# Nanobody design against the Drosophila histone RNA hairpin-binding protein

The surface this nanobody covers on the Drosophila melanogaster histone RNA hairpin-binding protein combines helices and loops, with hydrophobic side chains lying beside charged ones. All structures and rankings here are computed, and none is an experimental measurement.

Target sequence: SSSYTEADPAILSRRQKQIDYGKNTAAYERYVEMVPKDERTRDHPRTPNKYGKYSRRAFDGMVKIWRKSMHIYDPPTQARDTAKDSNSDSDSD

Starting nanobody: QVQLVESGGGLVRPGGSLRLSCAASGSISSFNGLGWYRQAPGKQRELVARIIGRGHIDYADSVKGRFTISRDNAKNAVYLQMNSLKPEDTAVYYCNAIRVIGGLEDYWGQGTQVTVSS

Structure prediction before any mutation:
Amino acid sequence: SSSYTEADPAILSRRQKQIDYGKNTAAYERYVEMVPKDERTRDHPRTPNKYGKYSRRAFDGMVKIWRKSMHIYDPPTQARDTAKDSNSDSDSD
Amino acid sequence: QVQLVESGGGLVRPGGSLRLSCAASGSISSFNGLGWYRQAPGKQRELVARIIGRGHIDYADSVKGRFTISRDNAKNAVYLQMNSLKPEDTAVYYCNAIRVIGGLEDYWGQGTQVTVSS
């Protein structure tokens, strides 16, 4: 299992930052409240696994899809297109 | 691939009622979000009503107590019962369905016009 896991500290740190941005949202707070972790299934959004062997482009795409799916859980007064959720890394690394 | 088709819009006087229907071309039982949005000229598209997961329902404050969202899994349909309509409810109403399983799928209908005018 460890032979195909990501271990580079710089990559893991960047991935964790991306995940933290997605979790620091009102939608994520509502999601956790509405769907406790032990009730989550394949039908629910899943946080990307930062330890997976992915190219930067693949992981960034997974984060983008995951953050987009969190909009299902936006508070009723929040617009679907908020600037707060556009904070993603470029592919300059 | 799921197609969504709205119907039931039209012209109605203030205080009247309309029932919007959204027919899906496939099963809606696996969808994480099923909802109605609306957009008036010059305004942003806004949430009207949404069913999340197994039955949590959100309503915009402006429609609470007047509108009711429901679903019928056997007919693959989502409904919006709109009572006590006001001129401010005039807009194009869009059906939206979001499913996560197998990758993110985000479907929109073409919209149906609702006009509330005396």

Residues are numbered sequentially along each chain, not by an antibody scheme. Mutations are always in the binder, and each variant is compared with its parent, the leading design at that point.

## 1. N32P

N32P ranks far lower than the starting design. In CDR1, N32 hydrogen-bonds to the backbone of target D43 and touches target I72. Proline cannot donate that bond, which may matter here, but the variant has no reliable placement to inspect.

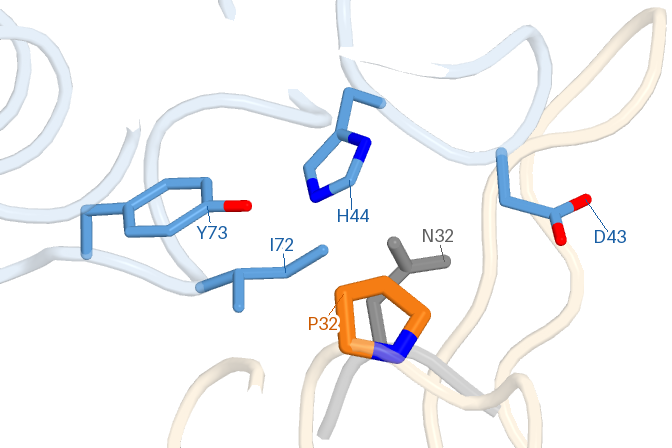
N32P near target D43, H44 and I72, with the old side chain gray, the new one orange and target residues blue. Throughout, dashed lines are the polar contacts of just the one model drawn; the text follows the consensus of the predictions, so the two can differ.

## 2. D58P/Y59F/L104I

D58P/Y59F/L104I is strongly disfavored by the calculation. The mutations remove a CDR2 salt bridge to target R30, alter a residue grazing target P76 and reshape a CDR3 contact with target K68 and S69. The complex is too uncertain to assign blame.

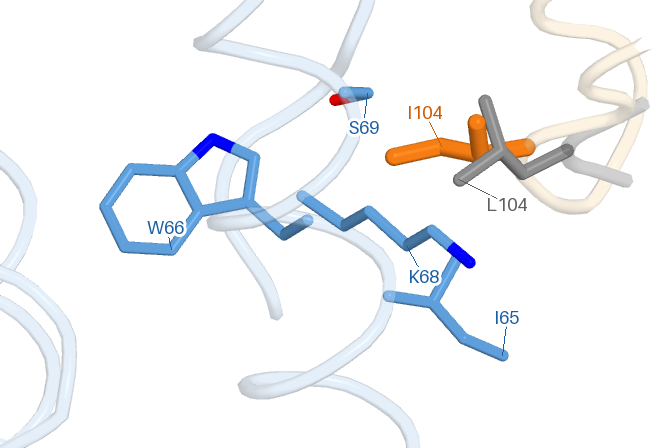
L104I overlaid on the parent's pose, beside target K68 and S69.

## 3. R50N/L104N/D106E

R50N/L104N/D106E ranks much lower, with no dependable binding mode. In the parent, R50 hydrogen-bonds to the backbone of target D74, and D106 pairs with target R80. Shortening the first, lengthening the second or making binder position 104 polar could each disturb the fit.

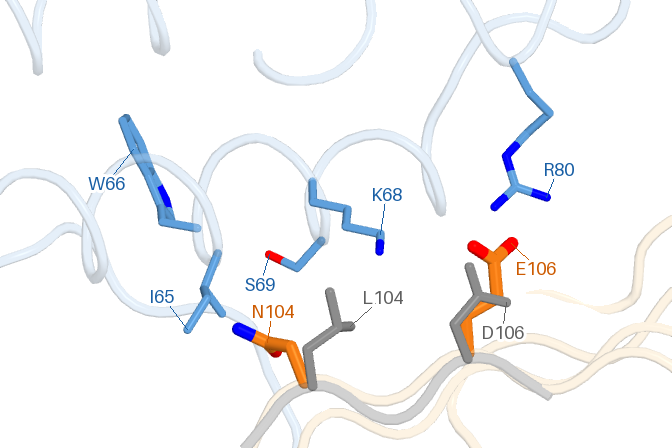
L104N and D106E overlaid on the parent's pose, with target K68, S69 and R80.

## 4. I52L/V100I/D106N

I52L/V100I/D106N falls far down the ranking and cannot be placed with confidence. Binder I52 originally meets target M34, I72 and Y73, while V100 lies against target D43, H44 and P45. Both stay hydrophobic, whereas D106N removes the charge facing target R80; their effects cannot be separated.

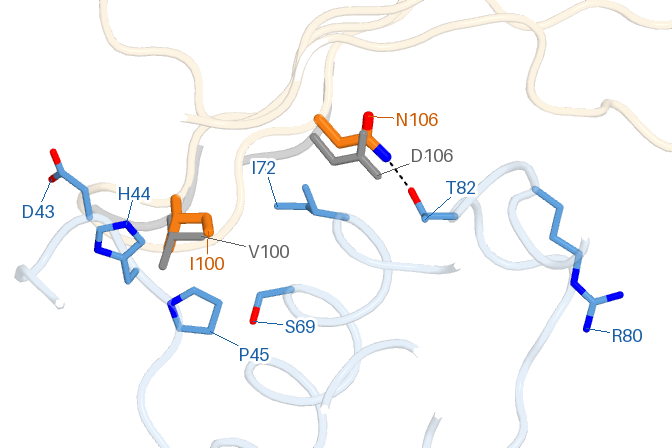
V100I and D106N, with target D43, H44, P45 and R80.

## 5. D58Q

The calculation heavily disfavors D58Q. Neutral glutamine cannot keep the aspartate's salt bridge to target R30, a plausible cost in this background, though the new arrangement is unresolved.

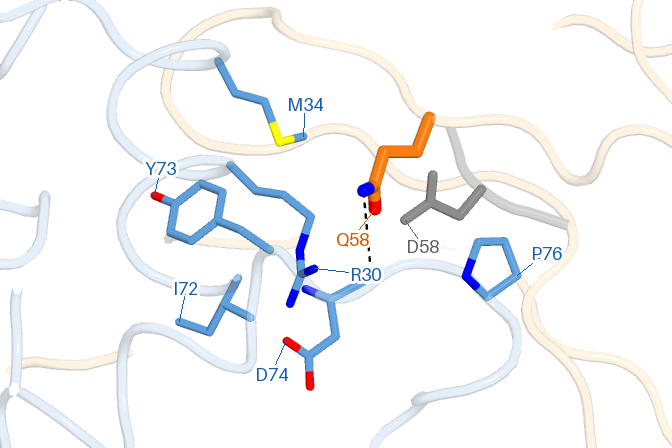
D58Q near target R30, D74 and P76.

## 6. N32P/I52L/D58Q

N32P/I52L/D58Q ranks higher and becomes the parent. The nanobody settles into a different position: P32 rests against target D43 and H44, L52 keeps target M34 and Y73 but leaves I72, and Q58 hydrogen-bonds to the backbone of target D74 while retaining P76.

Binder S30 gains hydrogen bonds to target T41 and D43. Binder H56 loses its bond to target R30, but binder R50 also escapes that arginine's like charge. N32P and D58Q each rank far lower alone, so their value depends on context, perhaps on this new placement.

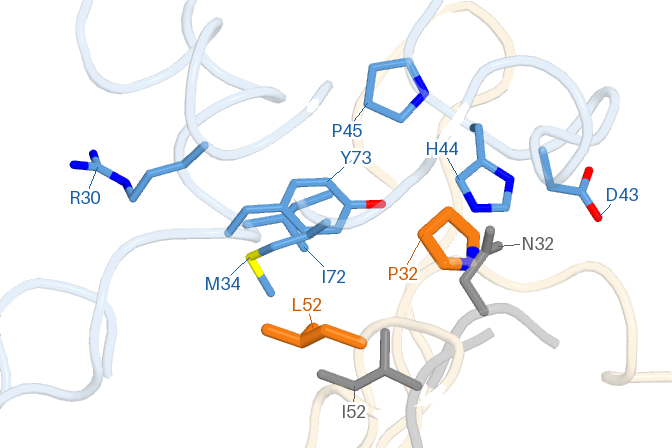
I52L and N32P, with target M34, D43, H44 and Y73.

## 7. S30G/R99F/G103A

S30G/R99F/G103A ranks well below the new parent, without a credible docked structure. Glycine removes the serine hydroxyl near target D43, and phenylalanine replaces a positive side chain beside that same acid. Either could hurt, as could adding a methyl where binder G103 skims target I65.

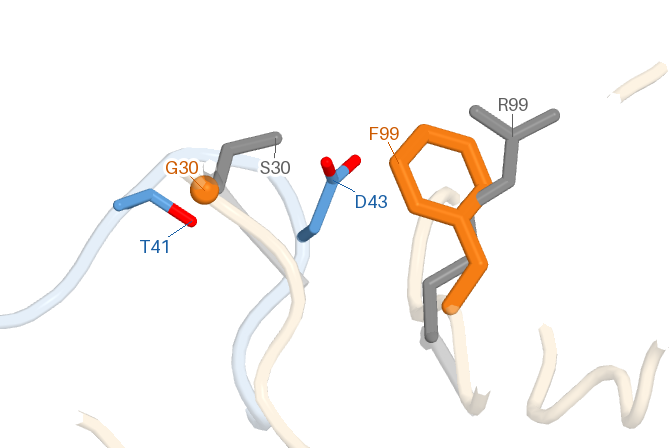
S30G and R99F overlaid on the parent's pose, by target T41 and D43.

## 8. R50I/V100T/I101D

R50I/V100T/I101D is sharply disfavored, and its placement is uncertain. Isoleucine cannot reproduce R50's hydrogen bonds to the backbone of target I72 and D74. Threonine adds polarity against target H44, P45 and S69, and aspartate may be repelled by target D43.

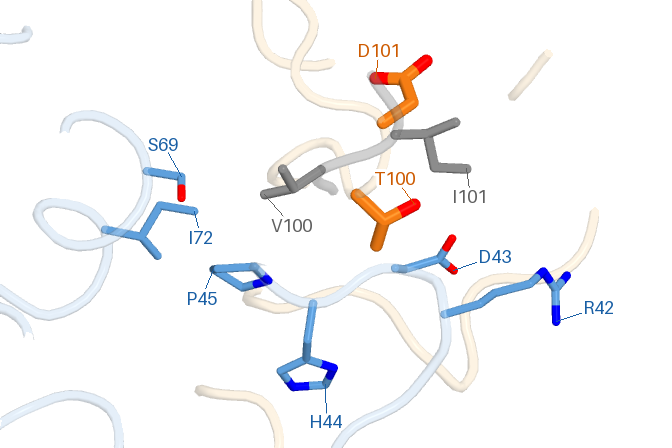
V100T and I101D overlaid on the parent's pose, with target D43, H44, P45 and S69.

## 9. L52V/Q58W/G102W

L52V/Q58W/G102W ranks far lower, with the nanobody repositioned. V52 trades target M34 for I72. W58 reaches target M34, P75 and P76 but loses the hydrogen bond to D74, and W102 finds no lasting partner. Binder P32 gains target I72, while binder S30 lets go of T41. The added bulk apparently does not make up for the lost contacts.

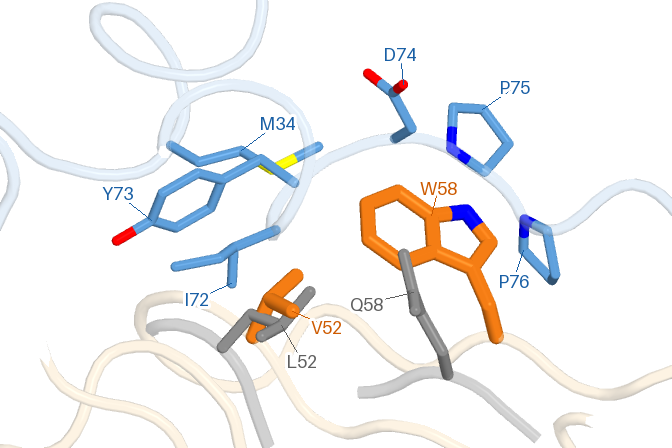
Q58W and L52V, with target M34, I72, D74 and P76.

## 10. R54I/I98M/L104I

R54I/I98M/L104I ranks lower. I54 still touches target E39 but gives up the salt bridge, a possible cause. M98 keeps the contact with target I72, and position 104 moves from target S69 and I72 to K68 and S69.

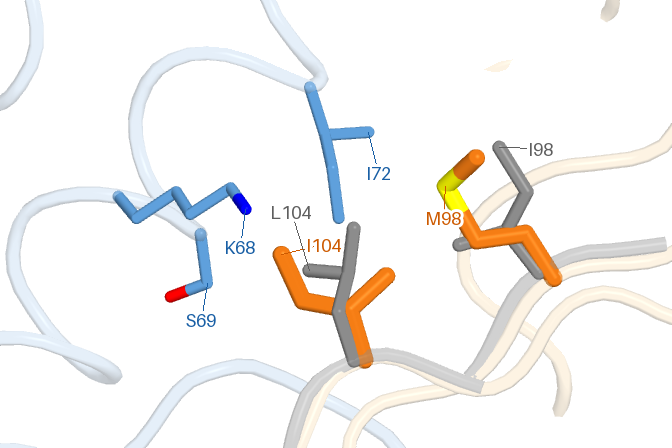
L104I and I98M beside target K68, S69 and I72.

## 11. L104I

L104I alone is favored by the calculation and is carried forward. It again exchanges target I72 for K68 while keeping S69, so isoleucine's earlier branching may suit this helix face in the current pose. The result points to R54I, I98M or both as the liability in variant 10.

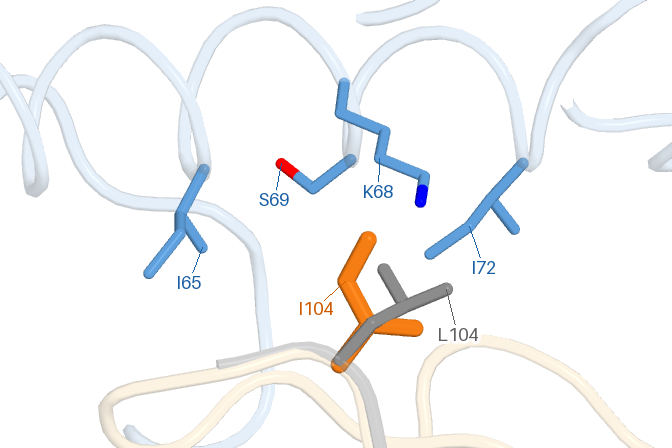
L104I near target I65, K68, S69 and I72.

## 12. I101R

I101R ranks about level with the parent, which is retained. Where isoleucine only touches target D43, arginine forms a salt bridge with it and also meets target R42. The nearby positive charge, or the cost of removing water from charged groups, may offset the gain.

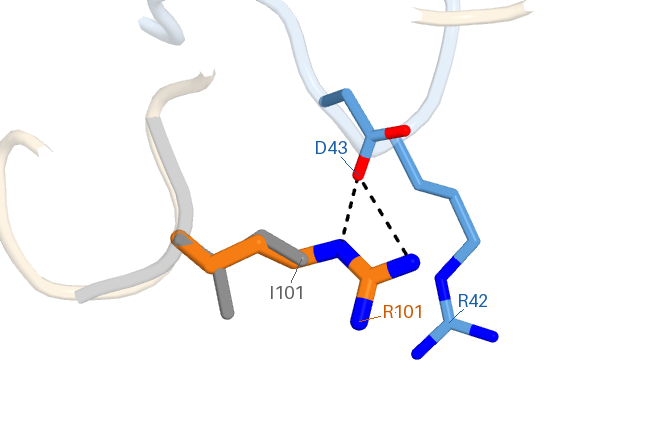
I101R with target R42 and D43.

## 13. F31H/H56W/I104W

F31H/H56W/I104W ranks much lower and yields no trustworthy complex. Binder F31 only brushes target D43, whereas H56 sits against target M34 and I104 against target K68 and S69. Tryptophan may crowd either of the latter sites, but neither is tested alone.

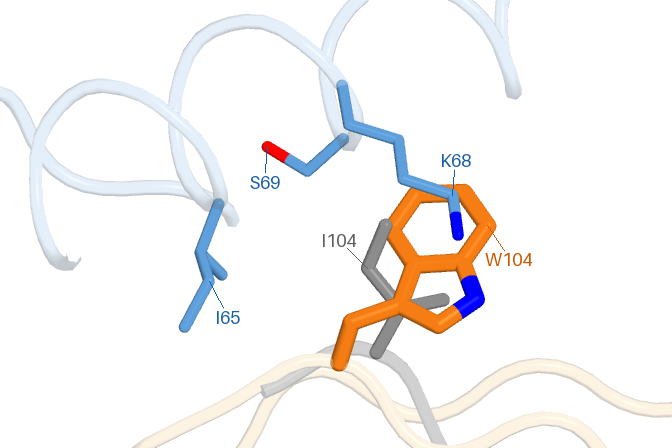
I104W beside target I65, K68 and S69.

## 14. F31L/G33A/I101R

F31L/G33A/I101R is favored and becomes the parent. L31 makes fuller contact with target D43, A33 just reaches target I72, and binder V100 picks up target H44. R101 pairs with target D43 and hydrogen-bonds to the backbone of target R42, despite their like charges. Since I101R alone changes little, the gain probably involves the CDR1 mutations, possibly together with the arginine.

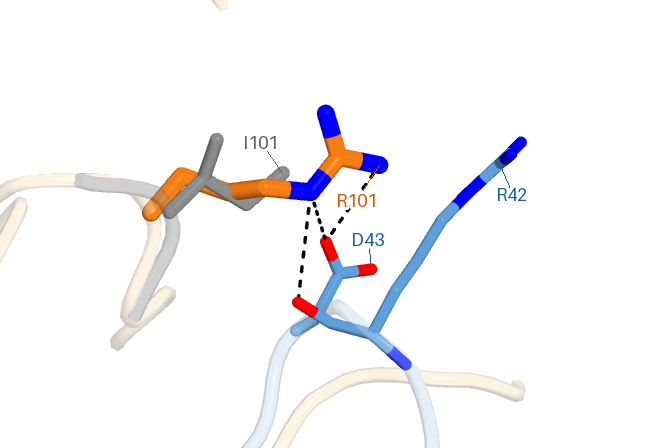
I101R alongside target R42 and D43.

## 15. P32L/R54T/R99K

The calculation strongly disfavors P32L/R54T/R99K, leaving no clear binding geometry. The mutations remove the rigid ring against target D43 and H44, break the salt bridge to target E39 and shorten a basic side chain beside D43. Any of these could contribute.

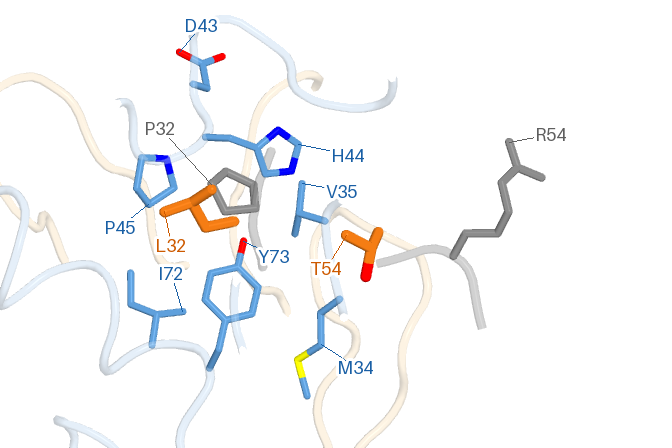
P32L and R54T, with target M34, D43 and H44.

## 16. R101E

R101E ranks lower. Glutamate forms a salt bridge with target R42, but loses the bond to its backbone and brings negative charge close to target D43. Of these adjacent opposite charges, D43 appears to be the better one to complement.

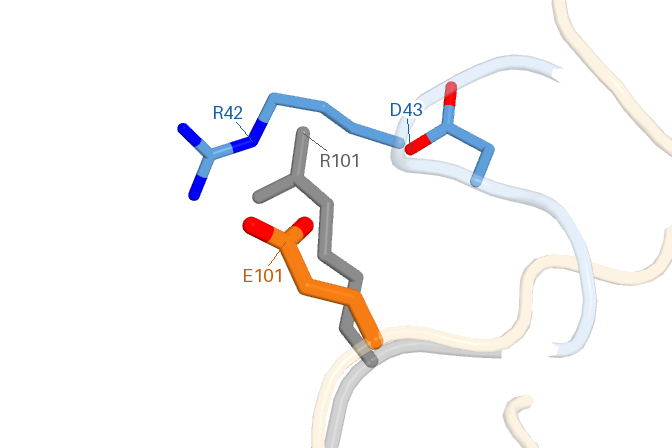
R101E near target R42 and D43.

## 17. L52I

L52I, which restores the starting residue, ranks far lower. Both isomers contact target M34 and Y73, so the contacts do not explain the drop. This isolated change does show that the parent depends on leucine here, perhaps for its shape.

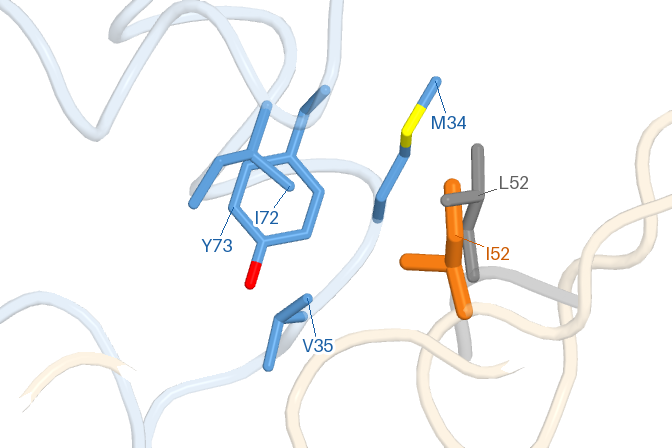
L52I with target M34, V35, I72 and Y73.

## What the predictions favor on this target

Variant 14 is the best design overall. It carries F31L/N32P/G33A/I52L/D58Q/I101R/L104I, ranks far above the start and has a confidently predicted interface.

Final sequence: QVQLVESGGGLVRPGGSLRLSCAASGSISSLPALGWYRQAPGKQRELVARILGRGHIQYADSVKGRFTISRDNAKNAVYLQMNSLKPEDTAVYYCNAIRVRGGIEDYWGQGTQVTVSS

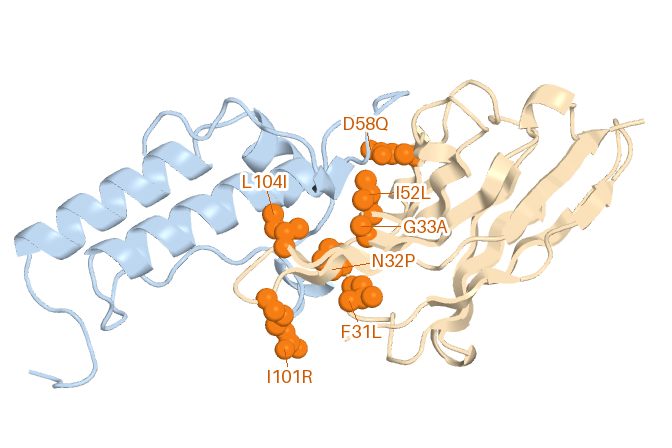
The whole final complex, with the target pale blue, the binder pale orange and side chains that differ from the start as orange spheres.

The predictions favor surrounding the target's T41–P45 loop, especially D43. Binder S30 supplies hydrogen bonds, L31, P32 and R99 lie against the loop, and V100 bonds to it backbone to backbone. At binder position 101, arginine ranks above glutamate, though alone it only matches isoleucine.

On the helices, the clearest preferences are for particular aliphatic shapes: binder L52 against target M34 and Y73, and binder I104 against target K68 and S69. Binder H56 and I98 cover target M34 and I72. At the edges, the leading design keeps R54 paired with target E39, R50 and Q58 bonded to the backbone of target I72 and D74 respectively, and framework L47 against target P76.

In this pose, the calculations argue against isoleucine at binder position 52 and an acid at 101. Added tryptophans and loss of R50 or R54 also accompany lower ranks, though only in combined mutations. The predictions favor judging mutations in context, since proline at 32 and glutamine at 58 each rank poorly alone yet both belong to the best design.